# Substitutions in a minibinder directed at a Marinomonas polyketide cyclase

The target was a polyketide cyclase from an unclassified Marinomonas. Its site comprised one face of a helix and neighbouring strands and loops, with both hydrophobic and acidic side chains. All structures and binding outcomes were computed, and none was measured.

Target sequence: MIPLTNVSLSIEQDIDTVFAYATNLENYANWFEGVIDIKSANNLGQFELGKTYQETLLINGQQAMLTIQVHECSQPNLFVTQGDLAGFLPQMAMSFERLAEQETLFHLAYASRETTIAKDDAFLTPLKADLTVRAQKAVLNLKSILESN

Starting binder sequence: GKATLLAFIRTKKKNIEEVIKKVKEIVEEERKKLKEGESINLKIEVREEEAVIIIFILVYAEAETVEKIGNEIYEYAKSIGAEVVVFIFYDDSN

Computed backbone of the complex, before any changes:
């Protein structure tokens, strides 16, 4: 797997509240810019492997849709999803560490499961840069939401 | 200002020679129009076990040029029923 970006920050909230909010991907559009909408696409629960969502992205003025599937879930510490967008194979990983009763260290990481073409930095460098900016903004938004009253 | 395009096209192997030929034509025609400091690069991967090809296109040029090329790629891929995604990243400093 080829890493694209990772970001982390501390959220002044208990780990179970952080985990429940962040891993409910129907909330994703509330904190990650560029996600227009994301809806549950099967009858599995939020924490179940194989839970599936239909995500609508705004990419350069055009809507794009992809299916996201929960690949790993170890509550309250780890949540991993995988997608496929025309051969771009993103993986998103959220990890959570309890620093104190009301303080959680949140990690957000993106990687490419596509490894043949991804070895060429020229192809992924602009995506890595853009995704880093987006991820940095996203975790600040998530922190703001979770620390509001 | 400048922009970067990254496109992915995935299609079934049965159309491979025609798709490769047409994508190469698009890339070569657009390369002729590029200014100094602009570029267009093409990579093609054949996945025999999945019976598909994946085409990767990288463009660095003026935003208007990038958008035009992106539309050409998108419309061609749609016309043949291929899966396609086109990312455009705008460079504010250039």
């Amino acid at each position: 797997m080829i890493p694209l970006t990772n970001v982390s920050l501390s959220i002044e909230q208990d780990i179970d509240t952080v985990f429940a909010y962040a891993t409910n991907l129907e909330n994703y559009a509330n904190w990650f810019e560029g996600v227009i909408d994301i809806k549950s696409a099967n009858n599995l629960g939020q924490f179940e492997l194989g839970k599936t969502y239909q995500e609508t992205l705004l990419i350069n003025g055009q809507q794009a849709m992809l299916t996201i599937q929960v690949h790993e879930c170890s509550q309250p510490n780890l949540f991993v999803t995988q997608g496929d967008l025309a051969g771009f194979l993103p993986q998103m990983a959220m990890s959570f560490e309890r620093l104190a009763e009301q303080e959680t260290l949140f990690h957000l990481a993106y990687a490419s499961r596509e490894t043949t073409i991804a070895k060429d930095d020229a192809f992924l460098t602009p995506l890595k840069a853009d995704l880093t900016v987006r991820a940095q903004k996203a975790v600040l938004n998530l922190k703001s939401i979770l620390e509001s009253n | 200002g400048k922009a970067t395009l990254l496109a992915f096209i995935r299609t079934k192997k049965k159309n491979i020679e025609e798709v490769i030929k047409k994508v190469k034509e698009i890339v070569e025609e657009e390369r002729k129009k590029l200014k100094e400091g602009e570029s267009i690069n093409l990579k093609i991967e054949v996945r025999e076990e999945e019976a598909v090809i994946i085409i990767f296109i990288l463009v660095y040029a003026e935003a208007e040029t990038v958008e035009k090329i992106g539309n050409e790629i998108y419309e061609y891929a749609k016309s043949i029923g291929a899966e396609v995604v086109v990312f455009i990243f705008y460079d504010d400093s250039n």

The 94-residue binder met the target mainly through four strands. Each variant was made from, and compared with, the working design, meaning the best obtained up to that point.

## 1. Arg10Glu and Val84Tyr

The Arg10Glu/Val84Tyr variant was predicted to be a far weaker binder than the starting design. Binder Arg10, on strand 1, had formed a salt bridge with target Asp84, while binder Val84, on strand 4, only grazed target Ala86. The variant could not be placed reliably. Charge repulsion was a plausible cause, although the tyrosine may have contributed.

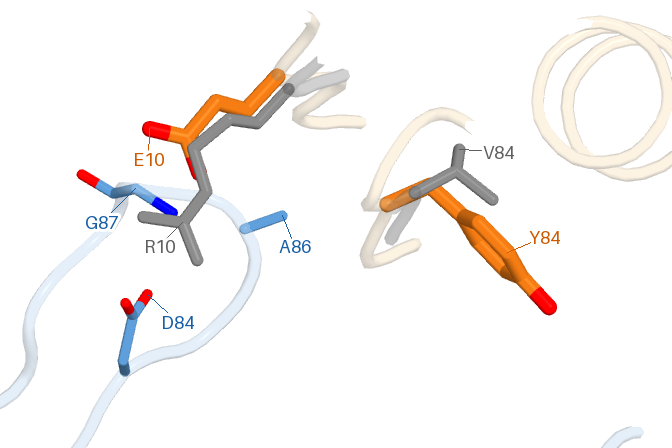
Arg10Glu and Val84Tyr near target Asp84, Ala86 and Gly87, with old side chains in gray, new ones in orange and target residues in blue. Throughout, dashed lines are the polar contacts of just the one model drawn; some don't hold up in repeat predictions, and the text doesn't count them.

## 2. Arg47Tyr and Phe87Asn

Arg47Tyr with Phe87Asn gave a much poorer predicted binder than the working design. Binder Arg47 (strand 2) had paired with target Glu114, and binder Phe87 (strand 4) had rested against target Ile59 and Phe88. No dependable binding mode emerged, possibly because a small amide could not cover that hydrophobic patch.

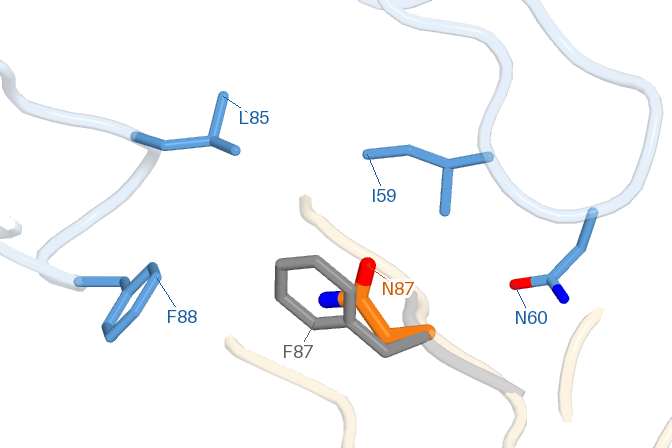
Phe87Asn, overlaid on the earlier design's pose, with target Ile59, Leu85 and Phe88.

## 3. Arg10Ser and Arg47Val

For predicted binding, Arg10Ser with Arg47Val was harmful. Binder Ser10 still touched target Ala86, but Val47 made no persistent contact. The salt bridges to target Asp84 and Glu114 both disappeared, which probably left this acidic surface poorly complemented.

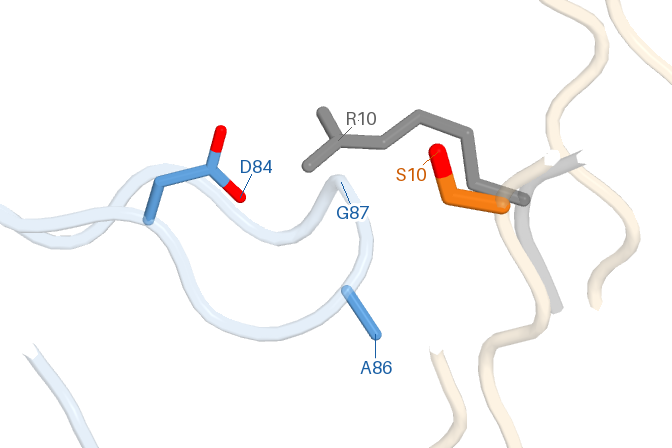
Arg10Ser beside target Asp84, Ala86 and Gly87.

## 4. Arg47Asn and Ile88Leu

According to the prediction, the Arg47Asn/Ile88Leu variant bound about as well as the working design, which was kept. On strand 4, Leu88 preserved the packing and backbone hydrogen bond with target Asn60. Asn47 gave up the salt bridge to target Glu114, perhaps offset by new contacts from binder Phe8 and Asn41 to target Ile117 and Phe123, respectively.

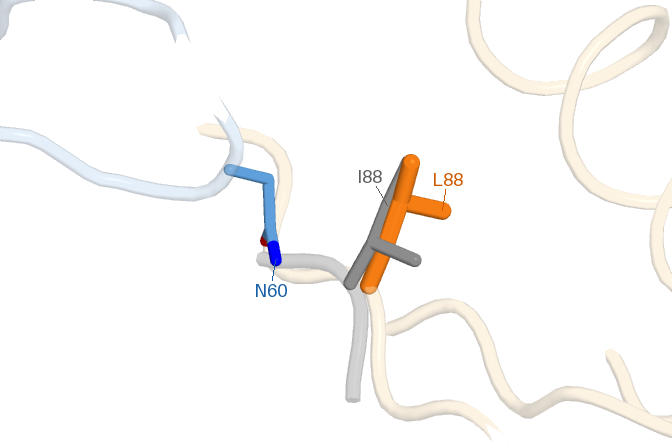
Ile88Leu beside target Asn60.

## 5. Arg47Tyr and Ile88Tyr

Arg47Tyr with Ile88Tyr left computed affinity essentially unchanged and was not adopted. Tyr47 only brushed target Glu114, and Tyr88 lay against target Asn60 without the backbone hydrogen bond. The Phe8 and Asn41 contacts of variant 4 reappeared. Tolerance of Tyr47 here pointed to Phe87Asn as the likelier liability in variant 2.

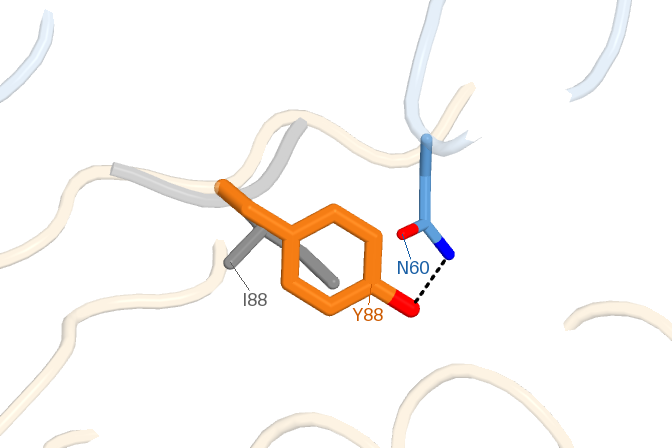
Ile88Tyr beside target Asn60.

## 6. Phe8Val and Phe89Leu

With Phe8Val and Phe89Leu, modelled target engagement was reduced. On strand 1, Val8 scarcely reached target Ala86 and Phe88, which Phe8 had covered. On strand 4, Leu89 kept Pro126 and Asp130 of the target helix but lost Leu127. The smaller side chains apparently filled the interface less well.

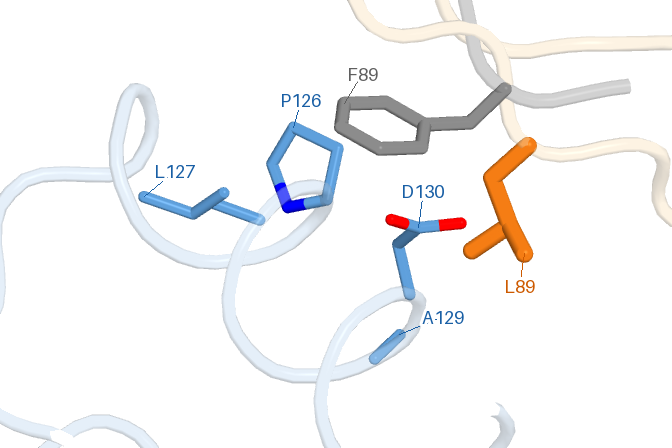
Phe89Leu with target Pro126, Leu127 and Asp130.

## 7. Val84Phe and Ile88Asn

The Val84Phe/Ile88Asn variant was predicted to be a weaker binder than the working design. Despite its size, binder Phe84 remained at the fringe of target Ala86. Asn88 touched target Asn60 but lost the backbone hydrogen bond, and binder Tyr74 left target Gln62. Variant 5 had tolerated losing that bond, so its absence alone seemed an insufficient explanation.

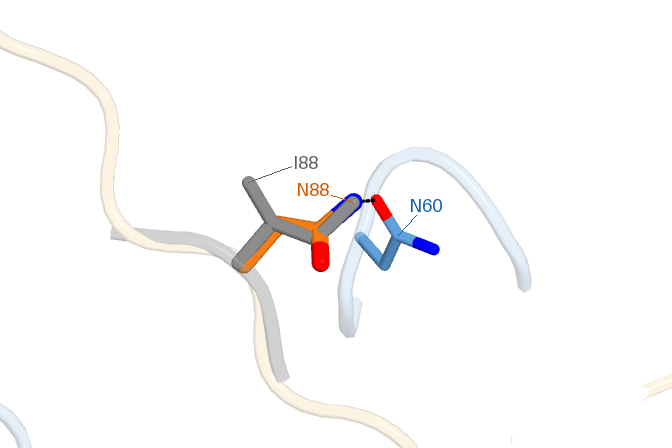
Ile88Asn beside target Asn60.

## 8. Arg10Lys and Val85Ala

Arg10Lys with Val85Ala gave a better predicted binder, which became the working design. Lys10 retained the salt bridge to target Asp84 and contact with Ala86, while Ala85, on strand 4, still met target Leu85. The gain may have arisen nearby, where binder Arg47 acquired a hydrogen bond to the backbone of target Gly87 and contact with target Leu89.

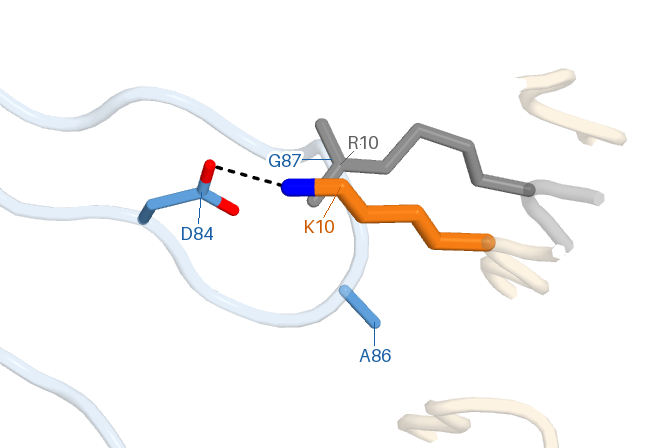
Arg10Lys beside target Asp84, Ala86 and Gly87.

## 9. Val86Ile and Ile88Val

Val86Ile with Ile88Val, both on strand 4, was detrimental to predicted binding. Binder residue 86 stayed marginal to target Ile59 and Asn60 and lost a glancing contact with Gln62. Val88 preserved both interactions with target Asn60. These small differences did not explain the result.

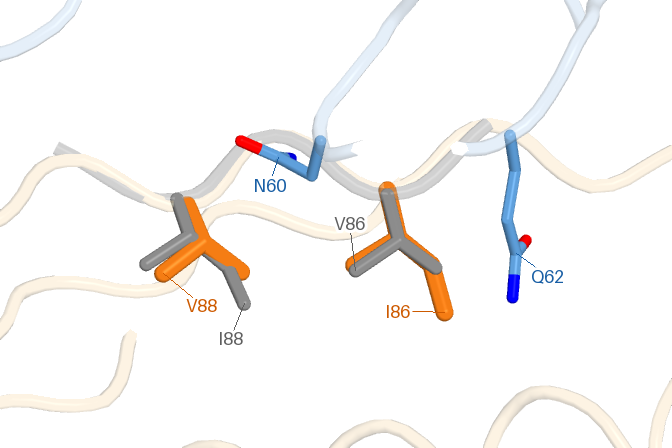
Val86Ile and Ile88Val with target Asn60 and Gln62.

## 10. Lys10Arg

According to the prediction, the Lys10Arg variant bound worse than the working design. Arginine made the same contacts with target Asp84 and Ala86, but binder Arg47 lost its hold on target Gly87 and Leu89. This lone reversion indicated that lysine was preferred in this background, perhaps because its smaller charged group left room for Arg47.

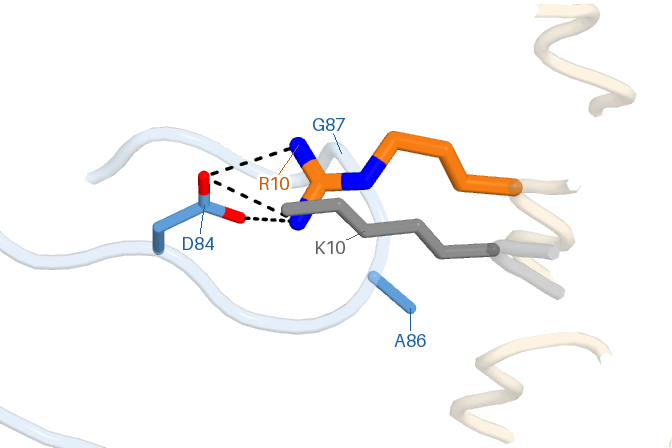
Lys10Arg beside target Asp84, Ala86 and Gly87.

## 11. Phe8Tyr and Leu58Met

Phe8Tyr with Leu58Met sharply lowered computed affinity. Binder Phe8 had lain against target Ala86 and Phe88, and Leu58, on strand 3, against target Ala122 and Phe123. The variant's position on the target was uncertain. Burying a hydroxyl or introducing a more flexible side chain could each have been costly.

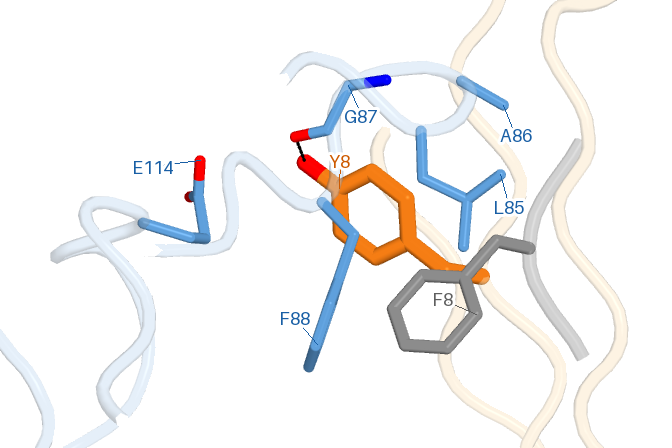
Phe8Tyr with target Ala86, Gly87, Phe88 and Glu114.

## 12. Ile88Gln and Tyr90Trp

With Ile88Gln and Tyr90Trp, modelled engagement fell below that of the working design. Gln88 lost the backbone hydrogen bond and close packing with target Asn60, while neither aromatic residue at binder position 90 engaged the target consistently. As in variant 7, a polar amide may have suited strand 4 poorly.

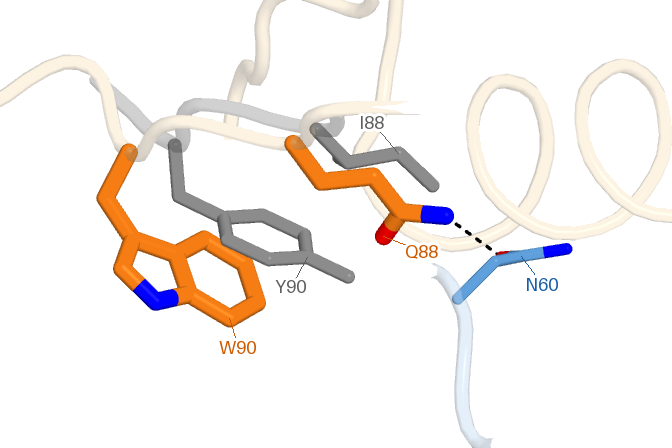
Ile88Gln and Tyr90Trp with target Asn60.

## 13. Lys10Arg and Phe89Leu

The Lys10Arg/Phe89Leu variant was predicted to be a far weaker binder than the working design. The Arg47 contacts were lost as in variant 10, and Leu89 again failed to reach target Leu127. The decline exceeded that of Lys10Arg alone, supporting a role for the Phe89 ring in spanning the target helix.

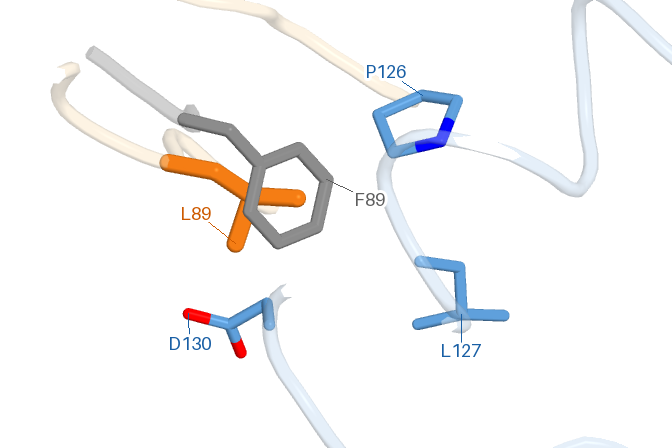
Phe89Leu with target Pro126, Leu127 and Asp130.

## 14. Phe56Glu and Ile57Lys

Phe56Glu with Ile57Lys, both on strand 3, gave a binder predicted to be on par with the working design, which was kept. Glu56 still lay against target Ile117 and Phe123, presumably through its methylene groups, and Lys57 grazed Phe123 where isoleucine had made no stable contact. An aromatic ring therefore seemed dispensable at binder position 56.

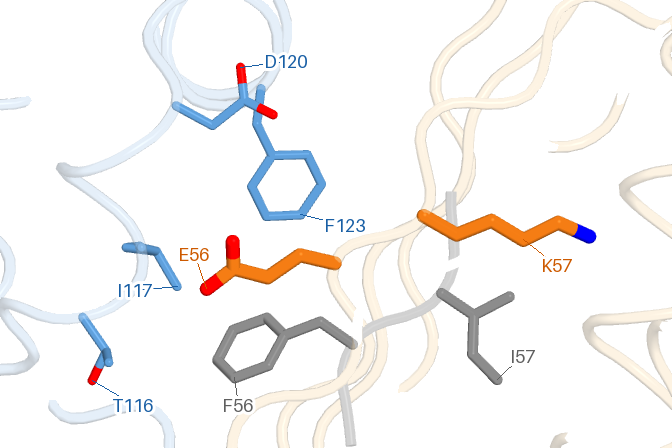
Phe56Glu and Ile57Lys with target Ile117, Asp120 and Phe123, the old binder overlaid on the new pose.

## 15. Phe87Glu and Phe89Met

For predicted binding, Phe87Glu with Phe89Met was very harmful. Glu87 abandoned target Ile59 and Leu85, and Met89 lost target Pro126 and Leu127, only skimming Asp130. The binder shifted and lost its backbone hydrogen bond to target Asn60. Together, the two rings appeared to have anchored strand 4 on hydrophobic surface.

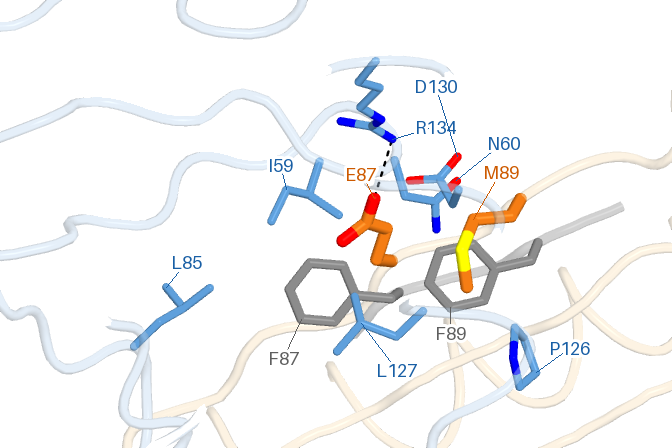
Phe87Glu and Phe89Met with target Ile59, Asn60, Leu85, Pro126, Leu127 and Asp130.

## 16. Glu45Lys

According to the prediction, the Glu45Lys variant bound far better, and it became the working design. On strand 2, Glu45 had placed a negative charge close to target Glu114. Lys45 only brushed target Thr116, so relief of repulsion was the likely benefit. Binder Lys43 also gained a salt bridge to target Asp121, while binder Arg47 and Val52 reached target Thr116 and Gly87, respectively.

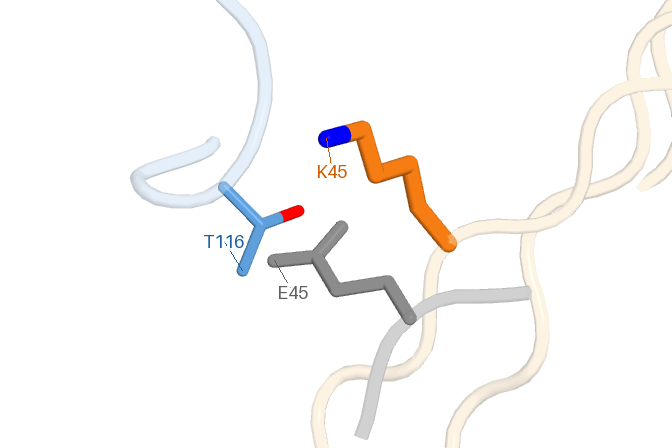
Glu45Lys beside target Thr116, the old binder overlaid on the new pose.

## 17. Glu75Asp and Ala82Gly

Glu75Asp with Ala82Gly left computed affinity about the same and was not carried forward. Binder positions 75, in helix 2, and 82, in a loop, made no lasting target contact before or after substitution, consistent with their tolerance of change.

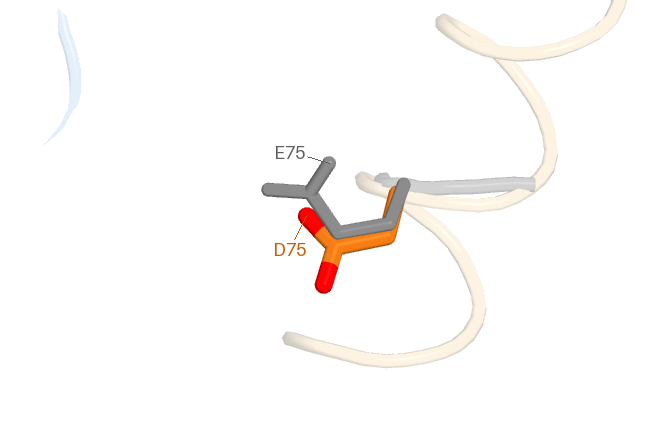
Glu75Asp, with no target residue near enough to be drawn.

## 18. Lys10Arg and Phe56Met

With Lys10Arg and Phe56Met, modelled engagement improved, and both were retained. Arg10 maintained the salt bridge to target Asp84. Met56 kept target Ile117 and Phe123 and exchanged Leu124 for Asp120. Binder Thr4, Leu6 and Phe8 gained contacts, although Lys43 lost its bridge to target Asp121. Flexible methionine may have let the sheet settle more closely, but it was not tested alone, and Arg10 might have behaved differently once Lys45 was present.

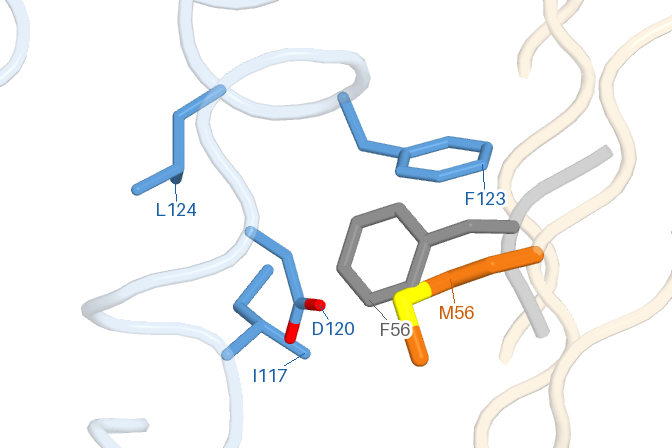
Phe56Met with target Ile117, Asp120, Phe123 and Leu124.

## Final design

Variant 18 was the best overall, with a confidently modelled interface and far better predicted binding than the starting design. It carried Glu45Lys, Phe56Met and Val85Ala, position 10 having returned to arginine.

Final binder sequence: GKATLLAFIRTKKKNIEEVIKKVKEIVEEERKKLKEGESINLKIKVREEEAVIIIMILVYAEAETVEKIGNEIYEYAKSIGAEVAVFIFYDDSN

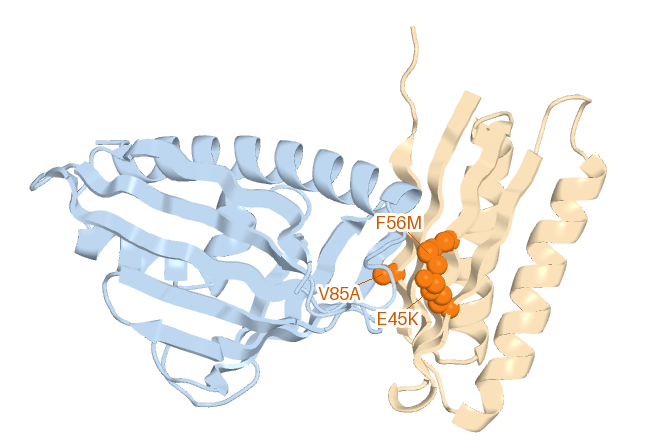
The final complex, with the target in pale blue, the binder in pale orange and side chains differing from the start as orange spheres.

## What the target wanted from a binder

The predictions favored positive side chains facing the target's acidic residues. In the final model, binder Arg10 paired with target Asp84, Arg47 with target Glu114, and both Lys43 and Lys45 with target Asp120. Charge reversal at binder position 45 gave the clearest gain. Either lysine or arginine could serve at position 10, and Arg47 was replaceable in some combinations.

They also favored phenylalanine at binder positions 8, 87 and 89, against target Phe88, Ile59 and the helix around Leu127, respectively, although this evidence came from paired substitutions. Binder position 88, beside target Asn60, accommodated isoleucine, leucine or tyrosine. Position 56 could cover target Ile117 and Phe123 without a ring.

The features to avoid in the binder, judged by predicted binding, were acidic residues at positions 10 and 45, loss of the positive charges at 10 and 47 together, smaller or more polar replacements for the three phenylalanines, and valine or an amide at position 88.